# Substitutions in a minibinder against crystallin zeta-like 1

The target is crystallin, zeta (quinone reductase)-like 1.

Target sequence: MKGLYCKPGDQEDVKFVLQETSLPTNIGNHQVKVQVKSCALSPVDFKMYEDLKLEKEHVPVGREIAGVVLQVGPKVMFFQPDDEVVGILPLDAEQSGLCSVVLIDEFNLVPKPEKVSWFEAAAVIKDGLRAYTALHTLARMAAGQTVLVLDGASPFGVLAIQLAHYHGVKVLATALSPEDQKFLQELRPNVARVIRLWDAKEDLVDSCLEETGGLGVDIIVDSGVRLYDEEPEAQTKQPHKHDLLTLLSVGGHWVTTEQHLQLDPPDSHILFLKAASLSFLNDEVWTVSRAKQGRYLHILKDVMNKLCMGTFRPQMEHPVPLYEATVSMEMVQRKQVRKRIVVKL

Starting binder sequence: NPRLRELKRKASPVNEYSRRAIFYLKKAVKAYEKRKAPVDSGDKSERNRRFAAFYKRTTMESVMVVTYYARKSGSEYAKEIIDLGKEML

Predicted starting complex, target first:
Amino acid sequence: MKGLYCKPGDQEDVKFVLQETSLPTNIGNHQVKVQVKSCALSPVDFKMYEDLKLEKEHVPVGREIAGVVLQVGPKVMFFQPDDEVVGILPLDAEQSGLCSVVLIDEFNLVPKPEKVSWFEAAAVIKDGLRAYTALHTLARMAAGQTVLVLDGASPFGVLAIQLAHYHGVKVLATALSPEDQKFLQELRPNVARVIRLWDAKEDLVDSCLEETGGLGVDIIVDSGVRLYDEEPEAQTKQPHKHDLLTLLSVGGHWVTTEQHLQLDPPDSHILFLKAASLSFLNDEVWTVSRAKQGRYLHILKDVMNKLCMGTFRPQMEHPVPLYEATVSMEMVQRKQVRKRIVVKL
Amino acid sequence: NPRLRELKRKASPVNEYSRRAIFYLKKAVKAYEKRKAPVDSGDKSERNRRFAAFYKRTTMESVMVVTYYARKSGSEYAKEIIDLGKEML
Repeated sequence: MKGLYCKPGDQEDVKFVLQETSLPTNIGNHQVKVQVKSCALSPVDFKMYEDLKLEKEHVPVGREIAGVVLQVGPKVMFFQPDDEVVGILPLDAEQSGLCSVVLIDEFNLVPKPEKVSWFEAAAVIKDGLRAYTALHTLARMAAGQTVLVLDGASPFGVLAIQLAHYHGVKVLATALSPEDQKFLQELRPNVARVIRLWDAKEDLVDSCLEETGGLGVDIIVDSGVRLYDEEPEAQTKQPHKHDLLTLLSVGGHWVTTEQHLQLDPPDSHILFLKAASLSFLNDEVWTVSRAKQGRYLHILKDVMNKLCMGTFRPQMEHPVPLYEATVSMEMVQRKQVRKRIVVKL
Repeated sequence: NPRLRELKRKASPVNEYSRRAIFYLKKAVKAYEKRKAPVDSGDKSERNRRFAAFYKRTTMESVMVVTYYARKSGSEYAKEIIDLGKEML
């Protein structure tokens, strides 16, 4: 059977290849053999290798899977053959989820609701985990607060908006294009303000101030930030860190995706004067500690329940067959798609 | 602001800290000008008082950053940069 892998490519990019693969004959004590029905494509699958310029050949990609249990290991407690499941392969998995059959620990799986399609489940499970982590775990979101979601039309951003609305939080969202603006304006419930970062005449701080009546925002979830004064190419639409610092209300929470964020003493002083919090959004932490396993599975179940109830309504491309997965992943790598791509297996 | 424009021309090329100081000085001047608009309108509503207070606080926050980078720059223009920032307060 074939699976999708990445390897070093030209000009520091990774390349994707379909490769023959086989499973171990024996199933581990807590492993589940899954017939994969769908697997989502995600930049997280390859970005670490690309950023660090690792020279490792044949690294598996595709981690967000949905499918049917074929067989269970001797000590599996939570699943049986014919169960419909969804889960996330850990970062150190040796197998591609973009393959017809995979082995995965039972502790990385939850039941898929019968009414949820394979494709929706795979498309949402990771972005839903990320939204839950950002708003509940890190920001401790509460009804009556105001949240600013940067890049609100992204697959993650849409779920973050929907989660905030579900919990009675006022949402301001940024749009990176006229198309994203139109999409965000059509969301129901309506976002309170769509801030046009693509429009040079609209100011982020002024717009948020206007919509909050001068109070600022309680939660910011960013999609990357500019750190210093260098804007040699005005192609990025990321706000500067200072604009975000000034927008935080007293006791506010800044949830950042900027893994290389640098704060200098005056930046920290602004946070101190506001009694504000800064958190780094890294939802991969759920898979690195077994001490949090029960909490992790609870979150994944909650994500599936919200998908089933229609609280989460993802933006997805039409599913593609496995033989198109190489080209589709290249589109993800080049940031040429704004919706989740799911492979049909 | 002509002083800001002159400082940008003279101080930004000195080094990265001077350039950063000018970048934040621009933000301070902008916030100061935003603070003035409610006052100049004559509108004494609670909304306008909150907006003025927000921009007063934002100006102070920007001047704190200006002062840090101007001092760190070692630039001959650092004193004038800091002085202009303080005039916005």

Every structure and every effect on binding described here is a computational prediction about the interface, and none has been measured.

(1) With F23L/T58S/E61P in place, predicted binding falls sharply relative to the starting binder, our first reference. In that design, F23 on helix 2 rests against the target's D229 and H240. On helix 3, T58 meets target T246, while E61 lies against target I270 and forms a salt bridge with K274. The mutant cannot be placed reliably on the target, so its contacts are unknown. Proline tends to disrupt helices, which makes E61P a natural suspect, but the other substitutions may share the blame.

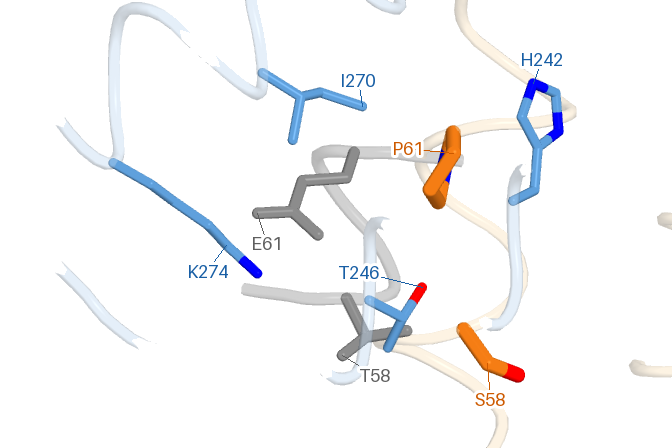
The binder's E61P and T58S with target H242, T246, I270 and K274, showing old side chains in gray, new ones in orange and target residues in blue. In every panel, a dashed line is a polar contact in that particular model; only those that persist from model to model count as bonds in the text.

(2) The model's output for M60F/E61R/M64F is severely impaired binding, so the reference stays. Binder M60 has no stable partner, whereas M64 nestles against target H269 and L273. Again there is no trustworthy bound structure. Arginine at 61 would put a positive charge where glutamate pairs with target K274, a plausible penalty that cannot be separated here from the bulk of the new phenylalanines.

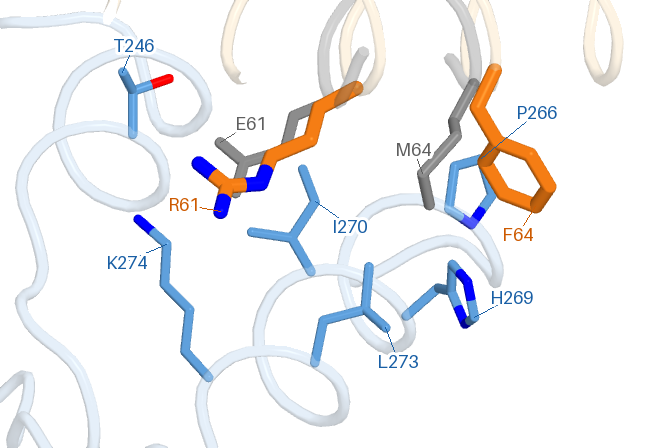
M64F and E61R on the binder, with target residues including H269, I270, L273 and K274.

(3) Once K27A/F54Y is made, the predicted interaction is undermined, and the pair is dropped. Binder K27 lies along target H242 and forms a salt bridge with D243; the short, uncharged alanine does neither. Y54 keeps the phenylalanine's contacts with target V205 and L209 and adds a hydrogen bond to the backbone of T246. Elsewhere, binder K34 stops packing against target D206. Losing K27 may outweigh the new bond, although the tyrosine hydroxyl could carry its own cost beside a hydrophobic patch.

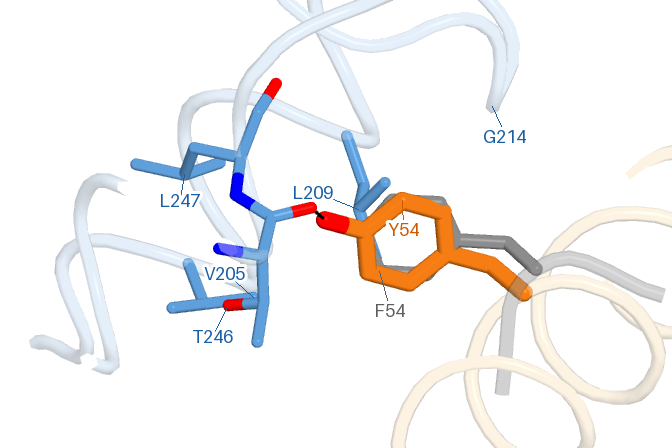
The binder's F54Y with target V205, L209, G214, T246 and L247.

(4) The sequence containing R49Y/V65S is predicted to bind more tightly and becomes the reference. Position 49 on helix 3 makes no lasting contact as either arginine or tyrosine. Serine at 65 sits against target P266, just as valine does, and binder F51 loses its contact with target E210. These contacts do not explain the gain, and neither substitution can be credited alone.

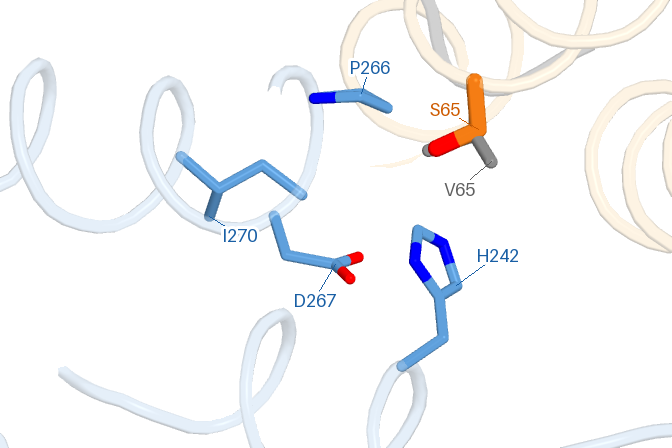
V65S on the binder, with target H242, P266, D267 and I270.

(5) The computed result for E16K/T58A/E76K is tighter binding, and all three are carried forward. On helix 2, K16 grazes target E230, where E16 has no regular partner. A58 only brushes target T246, which threonine packs against, and loop position 76 has no stable contact either way. Binder R20 gains a salt bridge with target E230, F51 regains target E210, and K34 loses its packing against target D206. Replacing two glutamates with lysines may suit this acid-rich site, though the alanine's share of the gain is unknown.

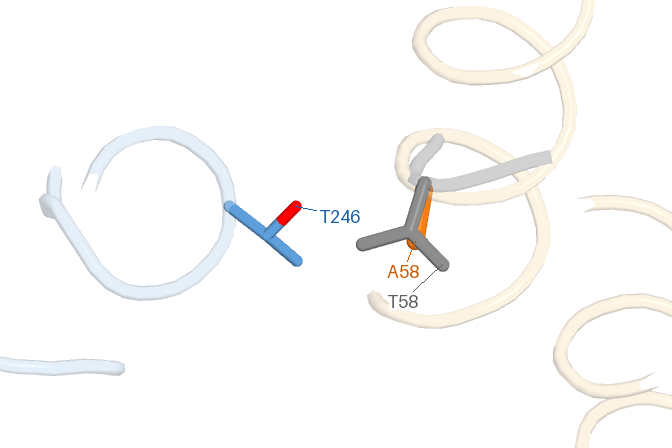
The binder's T58A with target T246.

(6) Once F23L/K27G is in the sequence, affinity is expected to be much lower, so neither is kept. Leucine at 23 still reaches target H240 but loses the phenylalanine's contact with D229. Glycine at 27 gives up both the packing against target H242 and the salt bridge with D243, and it may also loosen helix 2. Binder K34 settles back against target D206, which is not enough to compensate. As in mutant 3, removing K27 accompanies a loss, suggesting that this lysine matters, although neither mutant isolates it.

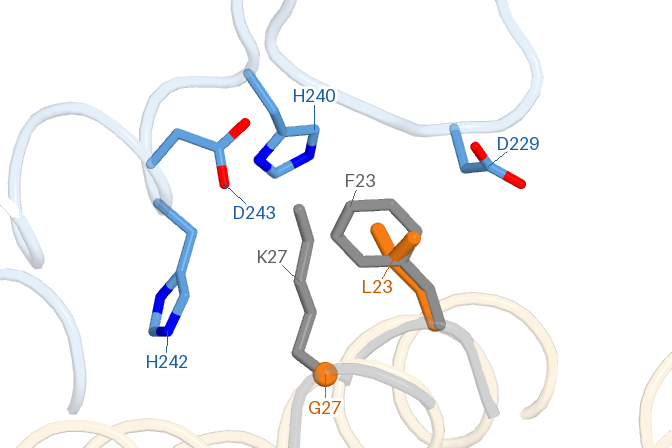
F23L and K27G on the binder, with target D229, H240, H242 and D243.

(7) With P38V in place, modelled binding rises, and this mutant becomes the reference. Neither proline nor valine at this helix 2 position engages the target consistently. The only contact change is that binder F51 again lets go of target E210, so the contacts offer no clear explanation. The gain does belong to this one substitution, and it may be indirect: valine restores a backbone hydrogen-bond donor that proline lacks, which could steady the helix.

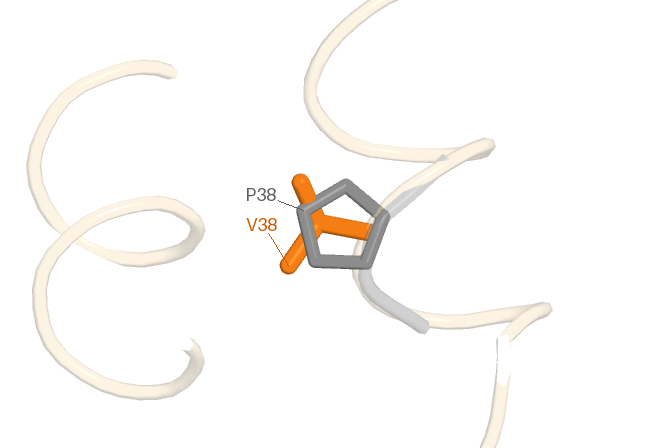
The binder's P38V, with no target residue near enough to be drawn.

(8) For K30Y/R50V/S65F, the model reports greatly impaired binding, and the reference is unchanged. In the reference, binder K30 forms a salt bridge with target D203. Binder R50 hydrogen bonds to the backbone of target G213 and lies along G214 and L215, while S65 touches target P266. The mutant has no dependable placement. Tyrosine cannot supply the charge, valine cannot supply the side-chain hydrogen bond, and phenylalanine may be too large for position 65, so any of them could contribute.

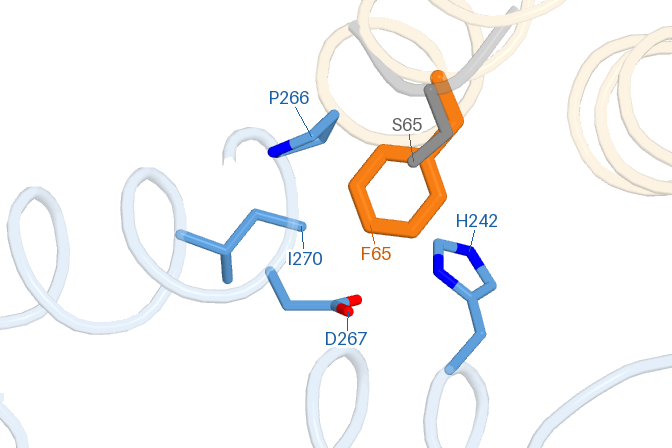
S65F on the binder, with target H242, P266, D267 and I270.

(9) Once F51L/E61R is made, the computed interaction is badly weakened, and the mutant is set aside. L51 keeps target L209 and G214 but loses G213. R61 still leans on target I270, but the salt bridge with K274 gives way to two positive charges close together. Binder F54 also loses target V205, while binder K34 and R47 pick up packing against target D206 and G213, respectively. Charge repulsion is a likely contributor and fits mutant 2, although losing the ring at 51 may also be costly.

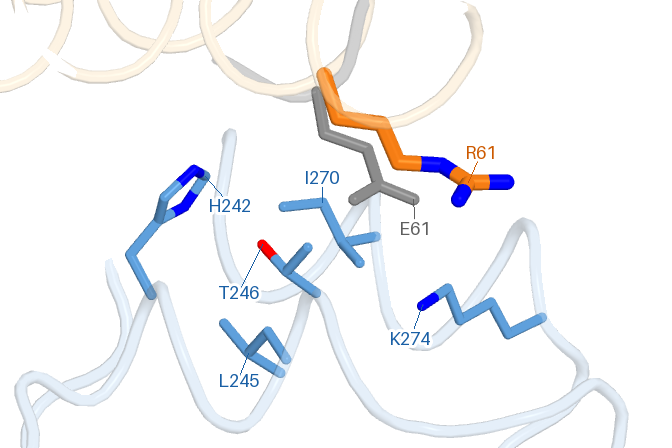
The binder's E61R with target H242, L245, T246, I270 and K274.

(10) The sequence containing K30R is predicted to bind about as tightly as the reference, which keeps its lysine. On helix 2, arginine preserves the salt bridge to target D203 and adds one to D206. That aspartate is already served by the binder's K34 and Y55, which may be why another partner brings no clear benefit.

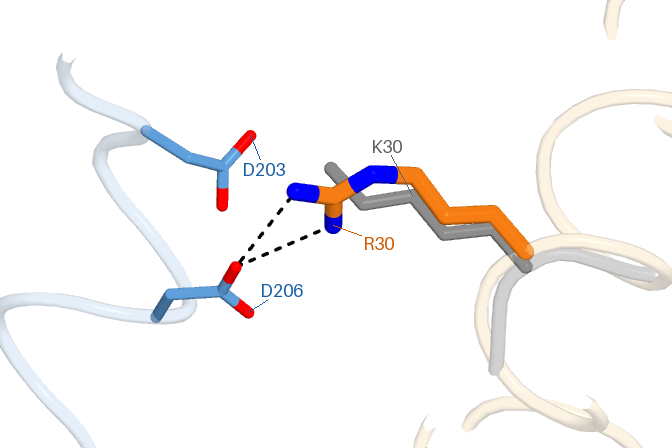
K30R on the binder, with target D203 and D206.

(11) The calculation for M64L gives essentially unaltered binding, so methionine stays. Leucine holds on to target H269 but no longer reaches L273, and binder F51 recovers its contact with target E210. Either hydrophobic side chain seems adequate at this point on helix 3, suggesting that the reach to target L273 is not essential.

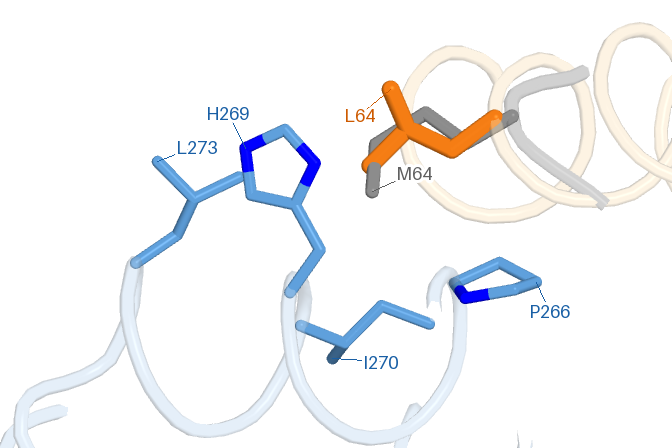
The binder's M64L with target P266, H269, I270 and L273.

(12) Once F51A/S62Q/Y68L is in the sequence, predicted affinity is far lower, and the set is discarded. In the reference, F51 covers target L209, G213 and G214, S62 hydrogen bonds to target H242, and Y68 lies across target D264, P265 and P266. The mutant's position is too uncertain to read contacts from. Flat aromatic rings fit well against glycine backbones and proline rings, so removing them probably costs packing, and glutamine may be too long to reproduce the serine's bond.

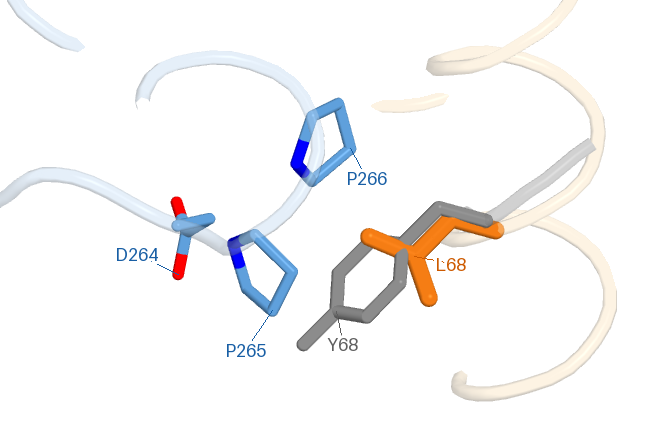
Y68L on the binder, with target D264, P265 and P266.

(13) With F23L/F54L/E61N in place, computed binding falls steeply, leaving the reference as it is. Before the change, F23 meets target D229 and H240, F54 sits against target V205, L209 and T246, and E61 engages target I270 and K274. No credible complex emerges afterward. The leucines offer less surface than the rings they replace, and neutral asparagine cannot form a salt bridge. Every mutant that alters F23 or E61 has fared much worse, though always with other substitutions present.

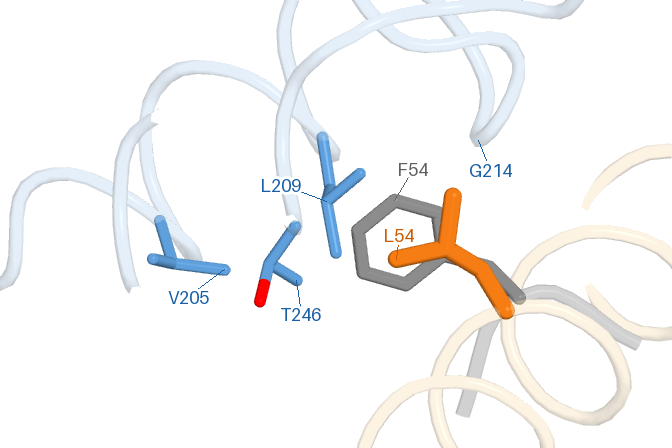
The binder's F54L with target V205, L209, G214 and T246.

(14) The model's output for F51P/S65I is strongly impaired binding, and neither substitution is adopted. Binder F51 spans target L209, G213 and G214 in the reference, and S65 adjoins target P266; the mutant yields no reliable arrangement to compare. Proline removes the aromatic ring and may distort helix 3. Isoleucine could crowd position 65, in keeping with the better showing of serine-bearing designs over their valine and phenylalanine counterparts, but that position is never changed alone.

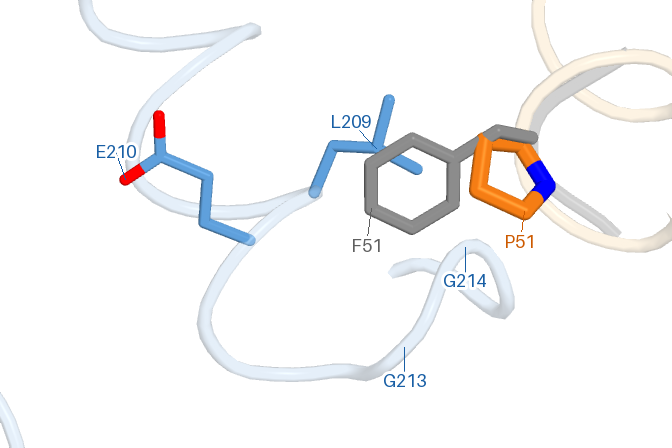
F51P on the binder, with target L209, E210, G213 and G214.

The best design overall is mutant 7, which carries E16K/P38V/R49Y/T58A/V65S/E76K. Its predicted binding is far better than the starting binder's, and its interface is modelled with confidence.

Final binder sequence: NPRLRELKRKASPVNKYSRRAIFYLKKAVKAYEKRKAVVDSGDKSERNYRFAAFYKRATMESVMSVTYYARKSGSKYAKEIIDLGKEML

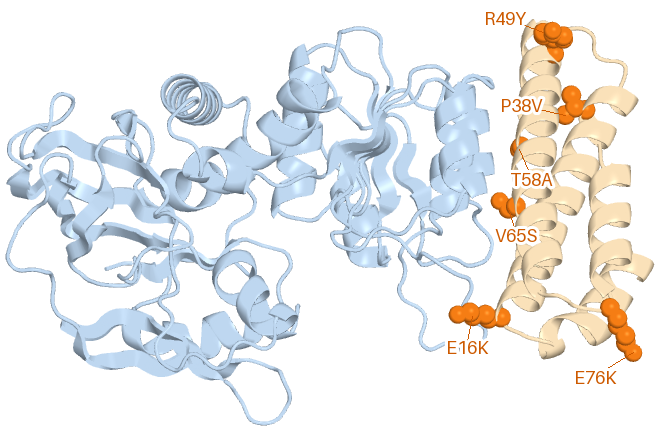
The whole final complex, with the target in pale blue, the binder in pale orange and the side chains that differ from the start as orange spheres.

The predictions favor a binder whose helix 2 offers positive charges to the target's aspartates: R19 to D229, K27 to D243, K30 to D203 and K34 to D206. Arginine serves about as well as lysine at 30. Among these charges, the binder's aromatic F23 and Y24 cover the region around target H240 and H242.

On helix 3, they favor aromatic rings at 51, 54 and 55 around target L209, a glutamate at 61 facing target K274, methionine or leucine at 64 beside target H269, and tyrosine at 68 over target P265 and P266. Binder R50, Y55, S62 and Y69 supply hydrogen bonds to target G213, D206, H242 and D264, respectively. Most of these preferences are inferred from modelled contacts or grouped substitutions, and some positions are never varied.

The predicted gains leave this core intact. They come with small side chains at 58 and 65, lysines at 16 and 76, tyrosine at 49 and valine at 38, the last being the only gain traced to a single substitution. The predictions argue against putting proline in helix 3, removing or reversing the charge at 61, stripping away K27, shrinking the interface aromatics or adding bulk at 65.